The target is holo-[acyl-carrier-protein] synthase from Exiguobacterium sp., the enzyme that attaches a phosphopantetheine arm to acyl carrier protein. The site spans several helices, a strand and nearby loops, where arginines and a few acidic residues lie alongside aromatic and aliphatic side chains.

Target sequence: MIVGIGVDIVELDRMARSMKQPRFLKRLLTDAEYELSQQYPLPRQIEFVSGRFAAKEAYAKAIGTGIAHGLSWRHIEILPDETGRPVMTAPFVGKIHVSISHSQTYAIAQVILEEEGHHVSS

The starting design is a minibinder of 90 residues: MEKRFSAEEAREIFEEAGLSGMDLQEALHYAFDPDPDFASIFDEKTARALISGDSSGVDPDVVEFILGNALRTPERKEAFKRLLTERLAQ

Predicted complex (target, then binder):
Amino acid sequence: MIVGIGVDIVELDRMARSMKQPRFLKRLLTDAEYELSQQYPLPRQIEFVSGRFAAKEAYAKAIGTGIAHGLSWRHIEILPDETGRPVMTAPFVGKIHVSISHSQTYAIAQVILEEEGHHVSS
Amino acid sequence: MEKRFSAEEAREIFEEAGLSGMDLQEALHYAFDPDPDFASIFDEKTARALISGDSSGVDPDVVEFILGNALRTPERKEAFKRLLTERLAQ
Repeated sequence: MIVGIGVDIVELDRMARSMKQPRFLKRLLTDAEYELSQQYPLPRQIEFVSGRFAAKEAYAKAIGTGIAHGLSWRHIEILPDETGRPVMTAPFVGKIHVSISHSQTYAIAQVILEEEGHHVSS
Repeated sequence: MEKRFSAEEAREIFEEAGLSGMDLQEALHYAFDPDPDFASIFDEKTARALISGDSSGVDPDVVEFILGNALRTPERKEAFKRLLTERLAQ
């Protein structure tokens, strides 16, 4: 059963501005995400970071509890699986679906929260 | 500290100052970060630092991100400082 949906869109130029601040990436990214981001040249870093920001904000919208209930950007982690697809780990009991897309100007992410329960899904 | 803004109060102030979208999202995350490495609350000390632009005694990244990244423009900064000053006087 789907219990939450969120979407967020981020301008790449706006993200590039935030990335100029010395500790922005450390506040946004988990250690694993940070290490991955450092492997890219700057234009790809901006796309990567923008996608993670959009995904984390989409999660916050989907969960509905937001900042007032102790949610930090670093509580949410998105890393690629063996096929390169993004996989989100976050404070939610159930399935988390995430998709991220980019243009030259924007990154967009969608998050769907699905409770497992009363149907056979094995 | 005597005054501590809730997330709801802070959202109202930021929105009235003209923030929306990513600007609003960033401002709220900088002001209310529960991560122990970056812990922040929107208390009176932080509010006065945002009004003055002087980060003595608060995390300078919080002041710089909110004033520099989120608010950015002189119009937003002036509106924010006025609104925040009014709320502290209450």

None of these binders has been made or assayed, so every structure and effect on binding is a prediction. Each mutant is built on the best design so far, called the template, and compared with it. All swaps are in the binder.

## Positions 29 and 40

What comes of swapping histidine 29 to arginine and serine 40 to threonine? His29, in helix 2, hydrogen-bonds to the target's Glu57 and Trp73 and rests against Ile67, while the binder's loop residue Ser40 has no lasting contact.

The mutant is predicted to bind better and becomes the template. Arg29 forms a salt bridge with target Glu57 and lies against Ile67 and Trp73, whereas Thr40 only grazes target Arg27. The new charge pair is the likelier cause, though neither swap is tried alone.

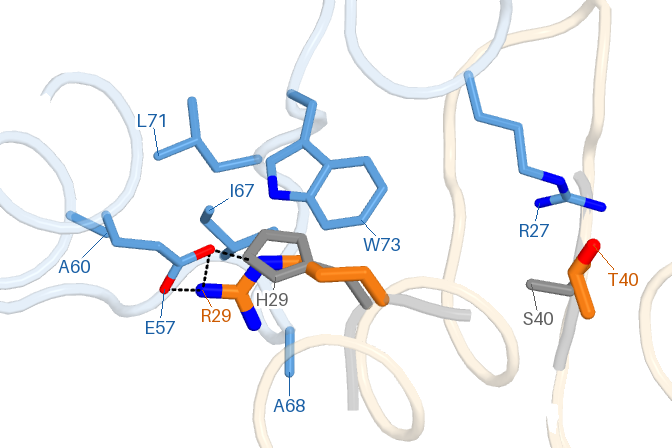
Histidine 29 to arginine and serine 40 to threonine, with old side chains gray, new ones orange, and target residues including Arg27, Glu57 and Trp73 blue. In every panel, a dashed line is a polar contact in that particular model; the description keeps to bonds found in a majority of the models.

## Positions 29 and 38

How does the binder take arginine 29 to glutamate with phenylalanine 38 to aspartate? Arg29 pairs with target Glu57, and Phe38, in a loop, leans on target Lys26 and Arg27.

This mutant ranks far worse and cannot be placed reliably on the target. Glutamate would face a like charge and aspartate would remove a broad contact surface, so either could be responsible.

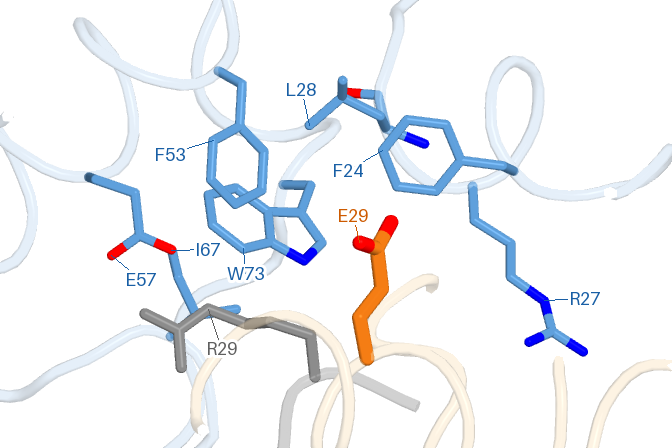
Arginine 29 to glutamate, near target Glu57, Ile67 and Trp73.

## Position 23

What does swapping aspartate 23 to asparagine do? From helix 2, Asp23 makes salt bridges with the target's Arg14 and Arg17.

The swap is predicted to impair binding severely. Asn23 only brushes target Arg14, and nearby binder Gln25 loses its hold on target Asp8 and Phe53. Since the two side chains are almost the same size, the missing charge is the probable reason.

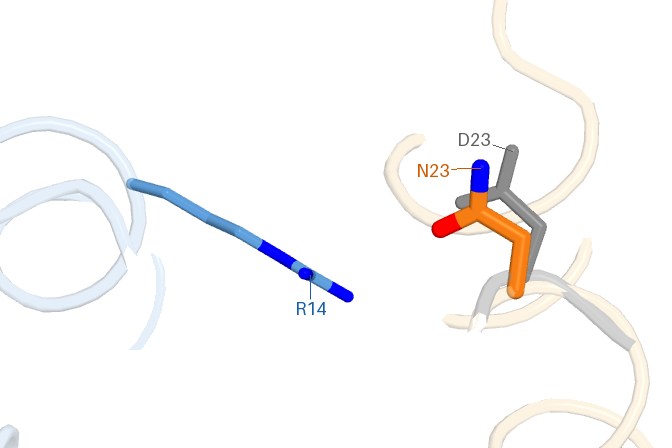
Aspartate 23 to asparagine beside target Arg14, with the old binder laid onto the new pose.

## Position 33

What follows from changing aspartate 33 to glutamate? This loop residue forms a salt bridge with target Arg27.

Predicted binding is far worse, and no dependable arrangement of the complex emerges. The charge is unchanged, which suggests that the loop cannot accommodate the extra methylene group.

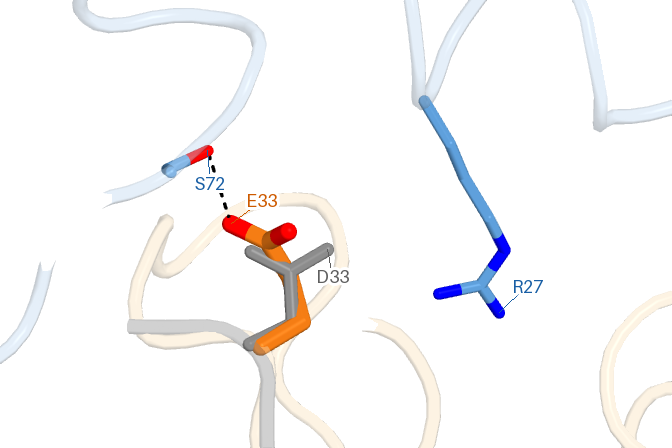
Aspartate 33 to glutamate, with target Arg27 and Ser72.

## Positions 65 and 69

How does helix 4 respond to phenylalanine 65 to leucine plus asparagine 69 to aspartate? Phe65 sits against target Gln21 and Phe24, and Asn69 hydrogen-bonds to target Arg17 and Ser18.

The pair ranks far worse, leaving the binder's placement uncertain. Leucine lacks the flat ring and aspartate lacks the amide's hydrogen-bond donor, but their effects cannot be separated here.

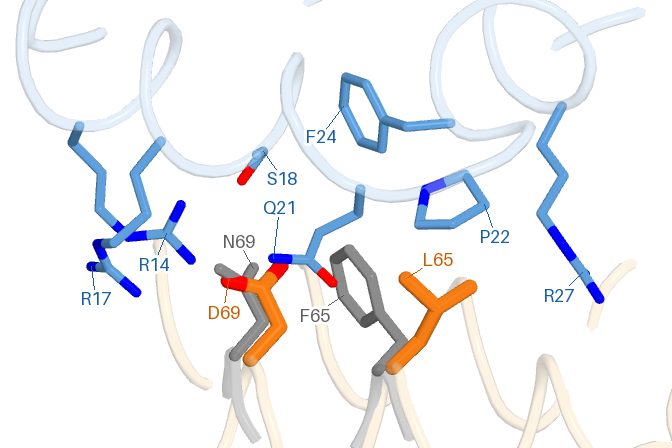
Phenylalanine 65 to leucine and asparagine 69 to aspartate, laid onto the template's pose near target Arg17, Ser18, Gln21 and Phe24.

## Position 25

What is the effect of glutamine 25 to methionine? Gln25, in helix 2, hydrogen-bonds to the target's Asp8 and touches its Phe53 and Glu57.

The mutant ranks about the same, so the template stays. Met25 makes only glancing contact with target Glu57 and Ile67, while binder Leu28 settles against that isoleucine. The hydrogen bond seems dispensable, or else the added nonpolar contact offsets its loss.

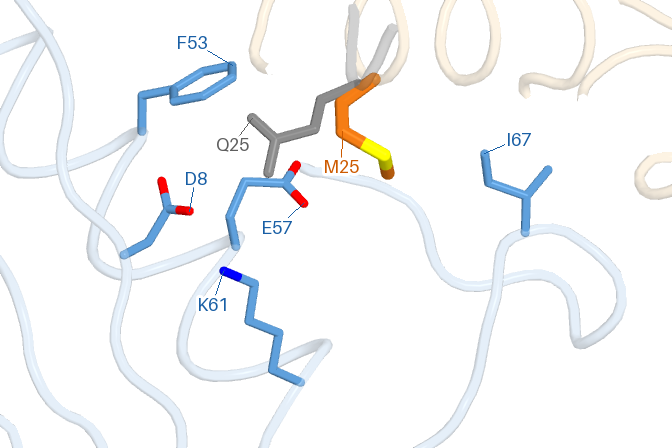
Glutamine 25 to methionine, among target Asp8, Phe53, Glu57 and Ile67.

## Position 69

What happens on swapping asparagine 69 to methionine? Besides its hydrogen bonds to target Arg17 and Ser18, Asn69 touches target Gln21.

Predicted binding is essentially unchanged, and the swap is not kept. Met69 lies along target Arg17 and Gln21, and elsewhere the binder gains contact with target Ile67. Close packing can apparently stand in for these hydrogen bonds.

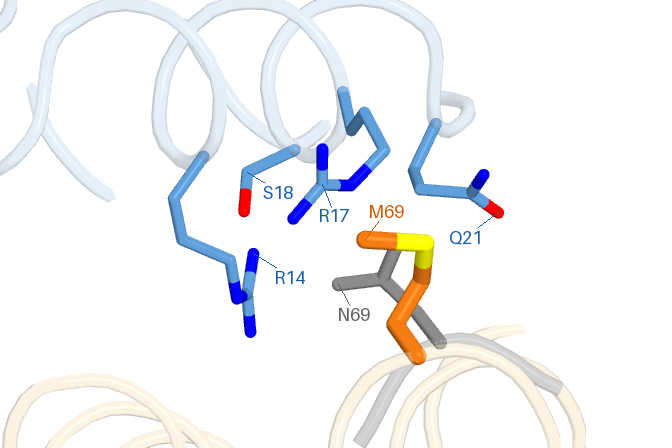
Asparagine 69 to methionine, with target Arg17, Ser18 and Gln21.

## Position 72

How does arginine 72 to alanine fare? Arg72, in a binder loop, rests on target Arg17, close to the positive charges of both that residue and target Arg14.

It is predicted to bind worse. Ala72 keeps no regular contact, and binder Ala7 parts from target Ala68. The long side chain's packing may be worth more than relief from charge repulsion.

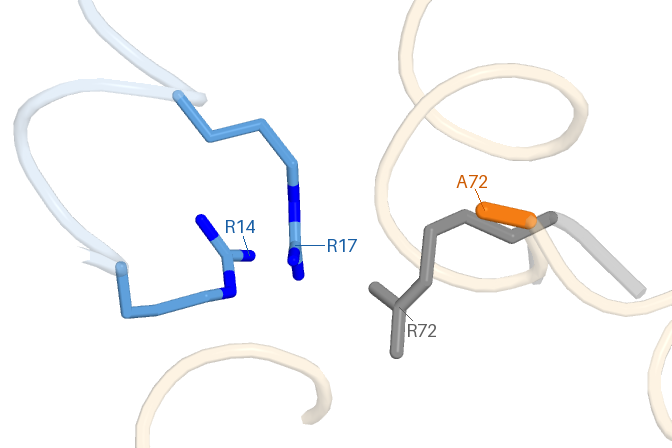
Arginine 72 to alanine, beside target Arg14 and Arg17.

## Position 29

What about arginine 29 to phenylalanine? Arg29 reaches the target's Glu57 while lying against its Ile67 and Trp73.

This swap is predicted to impair binding greatly. Of those partners, Phe29 retains only Trp73. A rigid, uncharged ring seems a poor substitute for a flexible chain with a positive tip.

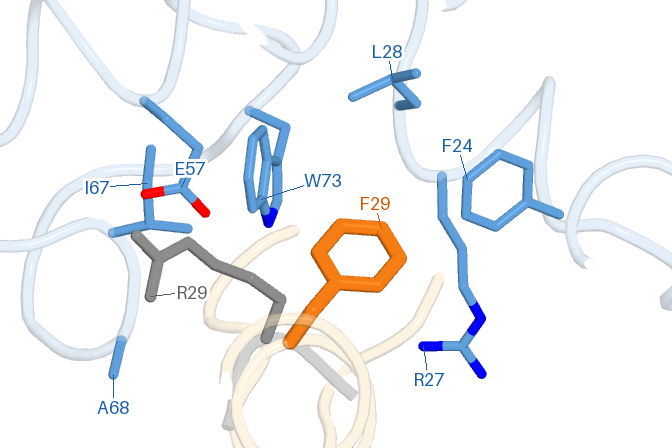
Arginine 29 to phenylalanine, with target Glu57, Ile67 and Trp73.

## Position 34

What does the loop make of proline 34 to glycine? Pro34 nestles against the target loop formed by Gly70, Leu71 and Ser72.

The mutant ranks far worse, with no trustworthy model of the bound state. Glycine removes the ring's contact surface and frees the backbone, probably loosening the fit between the loops.

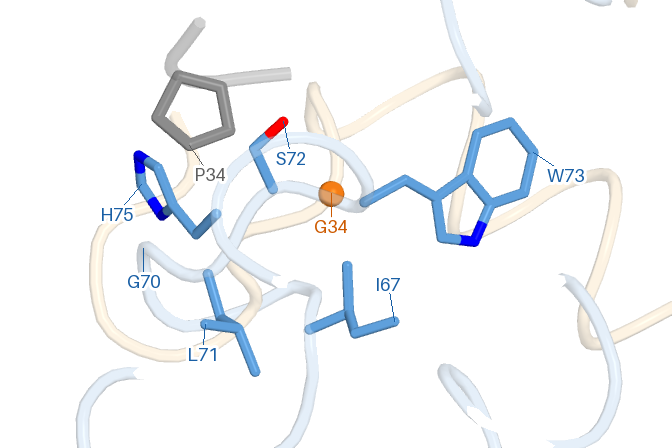
Proline 34 to glycine, laid onto the template's pose by target Gly70, Leu71 and Ser72.

## Position 65

Where does phenylalanine 65 to tyrosine lead? The Phe65 ring contacts target Gln21 and Phe24, and the swap adds just a hydroxyl.

The mutant is predicted to bind far worse. Tyr65 hydrogen-bonds to target Ser18 and still meets Gln21, but leaves Phe24. The new bond apparently fails to repay the lost aromatic contact.

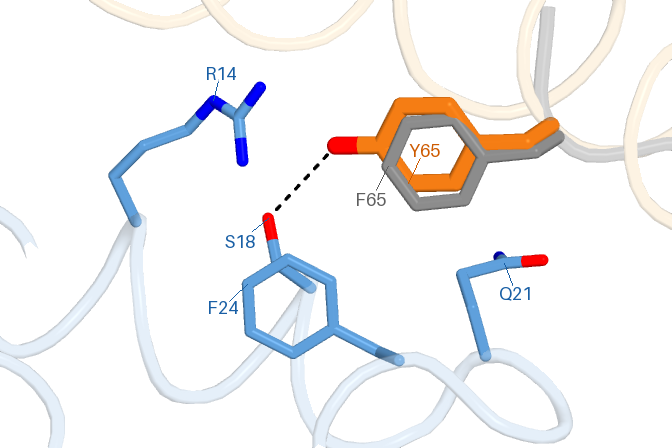
Phenylalanine 65 to tyrosine, near target Ser18, Gln21 and Phe24.

## Positions 22 and 30

What results from methionine 22 to valine together with tyrosine 30 to glutamate? Both sit in helix 2, where Met22 touches target Val10, Arg14, Met15 and Phe53, and Tyr30 covers target Phe24, Arg27 and Trp73.

The combination ranks far worse, and how it would dock is unclear. Both swaps cut the surface available to the target's nonpolar residues, a plausible cause that cannot be assigned to either alone.

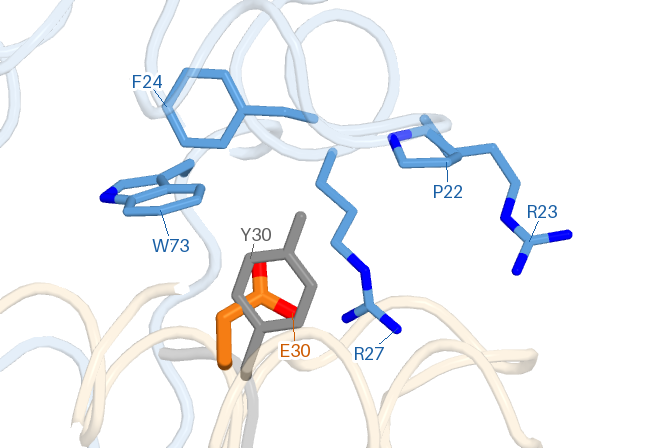
Tyrosine 30 to glutamate, laid onto the template's pose with target Phe24, Arg27 and Trp73.

## Position 7

What changes with alanine 7 to leucine? Ala7, in helix 1, touches target Ala68.

The ranking hardly moves, and the template is retained. Leu7 merely skims target Thr65 and Ile67, suggesting that there is no pocket here for the added bulk to fill.

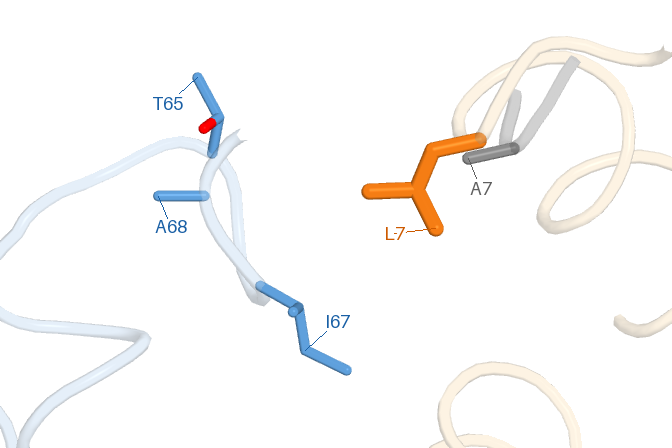
Alanine 7 to leucine, by target Thr65, Ile67 and Ala68.

## Position 25 again

How does glutamine 25 to phenylalanine compare? The template's Gln25 still contacts target Asp8, Phe53 and Glu57.

It ranks worse. Phe25 presses against target Glu57 and Lys61 and has no bond to Asp8. Methionine gives up that bond without penalty, so the likelier problem is a bulky ring among charged side chains.

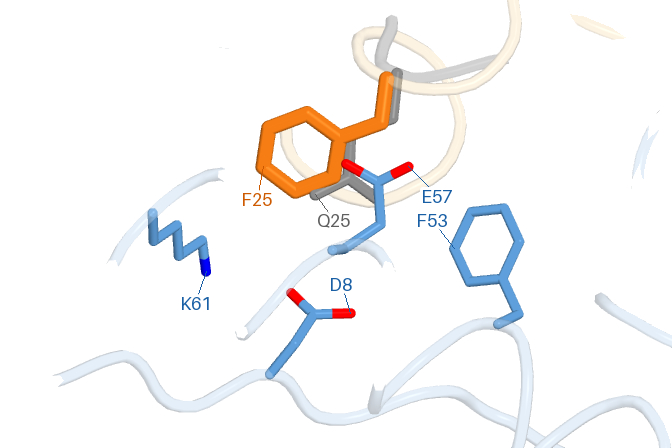
Glutamine 25 to phenylalanine, among target Asp8, Phe53, Glu57 and Lys61.

## Position 26

What does glutamate 26 to methionine bring? Glu26, in helix 2, has a salt bridge to the target's Arg14, a hydrogen bond to its Ser18, and contact with its Phe53 and Trp73.

The swap is predicted to improve binding and joins the template. Met26 fits among target Met15, Ser18, Phe24, Phe53 and Trp73. These surroundings are mostly nonpolar, so stripping water from a carboxylate here probably costs more than the salt bridge returns.

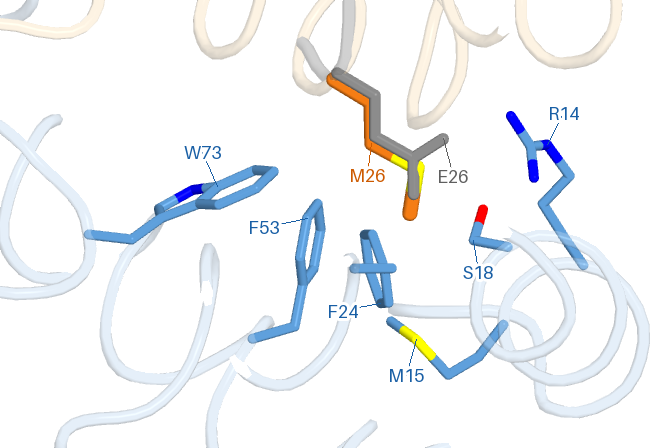
Glutamate 26 to methionine, with target Arg14, Met15, Phe24, Phe53 and Trp73.

## Positions 29 and 61

What happens with arginine 29 to leucine and aspartate 61 to threonine? Arg29 pairs with target Glu57 and now also hydrogen-bonds to the backbone of target Leu71. Asp61, in the binder's helix 4, pairs with target Arg23.

The mutant is predicted to bind much worse. Leu29 touches only target Trp73, Thr61 scarcely reaches target Arg27, and binder Met26 and Tyr30 pull away from that tryptophan. The loss of either salt bridge could contribute.

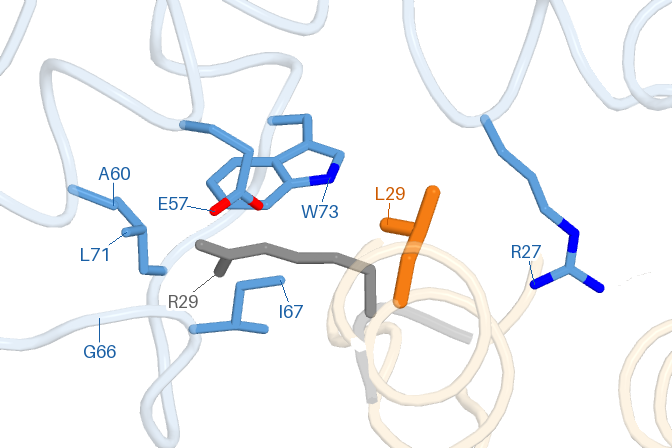
Arginine 29 to leucine, near target Glu57, Ile67, Leu71 and Trp73.

## Position 33 again

How does aspartate 33 to asparagine turn out? In this template, Asp33 has a salt bridge to target Arg27 and a hydrogen bond to target Ser72.

It ranks better and is carried forward. Asn33 makes only faint contact with either partner, so the contacts do not explain the gain. Taken with the glutamate mutant, the result hints that a short side chain matters more here than a charged one.

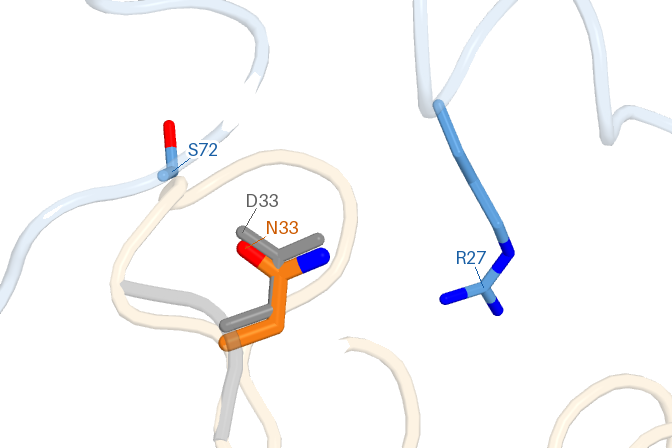
Aspartate 33 to asparagine, with target Arg27 and Ser72.

## Positions 23 and 33

What comes of aspartate 23 to glutamate combined with asparagine 33 to aspartate? Asp23 bridges target Arg14 and Arg17, while Asn33 lightly brushes target Arg27 and Ser72.

Together they are predicted to impair binding. Glu23 pairs with target Arg14 alone, and Asp33 regains its earlier bonds. Undoing the previous swap could account for the drop, so the cost of the longer acid is uncertain.

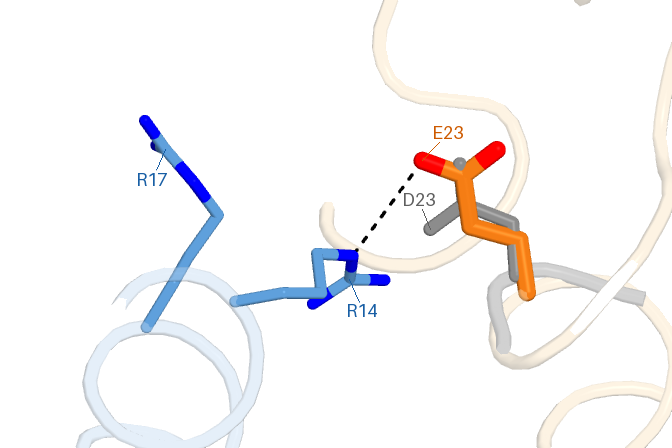
Aspartate 23 to glutamate, beside target Arg14 and Arg17.

## Position 30

What does tyrosine 30 to glutamate do by itself? The Tyr30 ring lies against target Phe24, Arg27 and Trp73.

The mutant ranks far worse. Glu30 gains a salt bridge to target Arg27 but abandons the aromatic residues, and binder Met26 loses touch with target Met15. As at position 26, covering nonpolar surface appears to count for more than pairing charges.

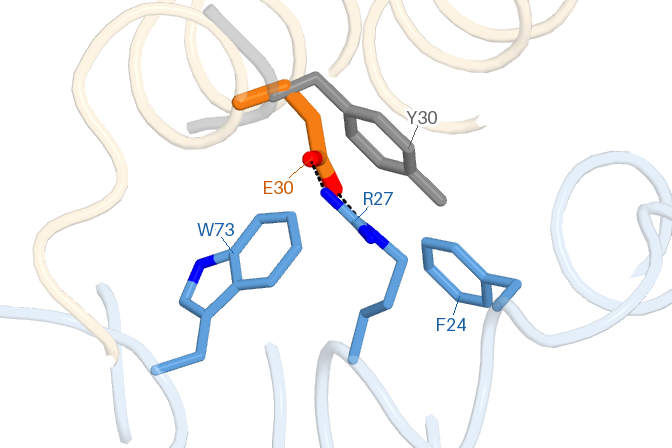
Tyrosine 30 to glutamate, with target Phe24, Arg27 and Trp73.

## The resulting design

Which design ranks best overall? It carries histidine 29 to arginine, serine 40 to threonine, glutamate 26 to methionine and aspartate 33 to asparagine. It is predicted to bind far better than the start, and its interface is modelled with confidence.

Its sequence: MEKRFSAEEAREIFEEAGLSGMDLQMALRYAFNPDPDFATIFDEKTARALISGDSSGVDPDVVEFILGNALRTPERKEAFKRLLTERLAQ

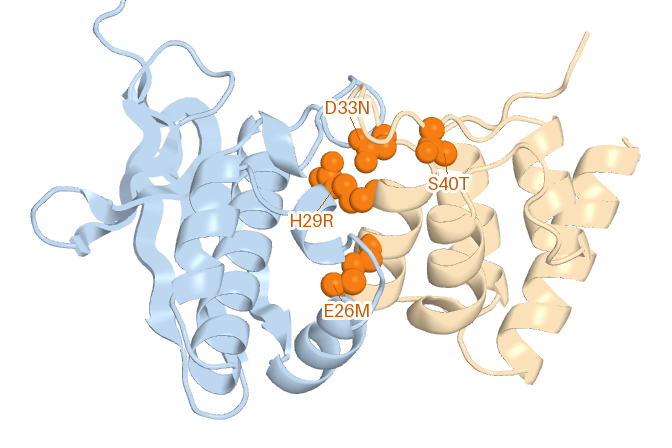
The whole final complex, with the target pale blue, the binder pale orange, and side chains that differ from the start as orange spheres.

What, then, does this target want from a binder? The predictions favor nonpolar side chains over the target's Met15, Phe24, Phe53 and Trp73, supplied by binder Met26, Tyr30 and Phe65, probably with help from Met22. Around that patch they favor matched charges, notably binder Arg29 against target Glu57 and binder Asp23 against target Arg14 and Arg17. In the binder's loops they prefer proline at 34, a short neutral amide at 33, and arginine over alanine at 72. There is some latitude for leucine at 7 and for methionine at 25 or 69.

The same predictions argue against acids at binder positions 26 and 30, even where a target arginine offers a salt bridge. They also disfavor phenylalanine at 25 or 29, a hydroxyl on the ring at 65, loss of the charge at 23, glutamate at 33 and glycine at 34.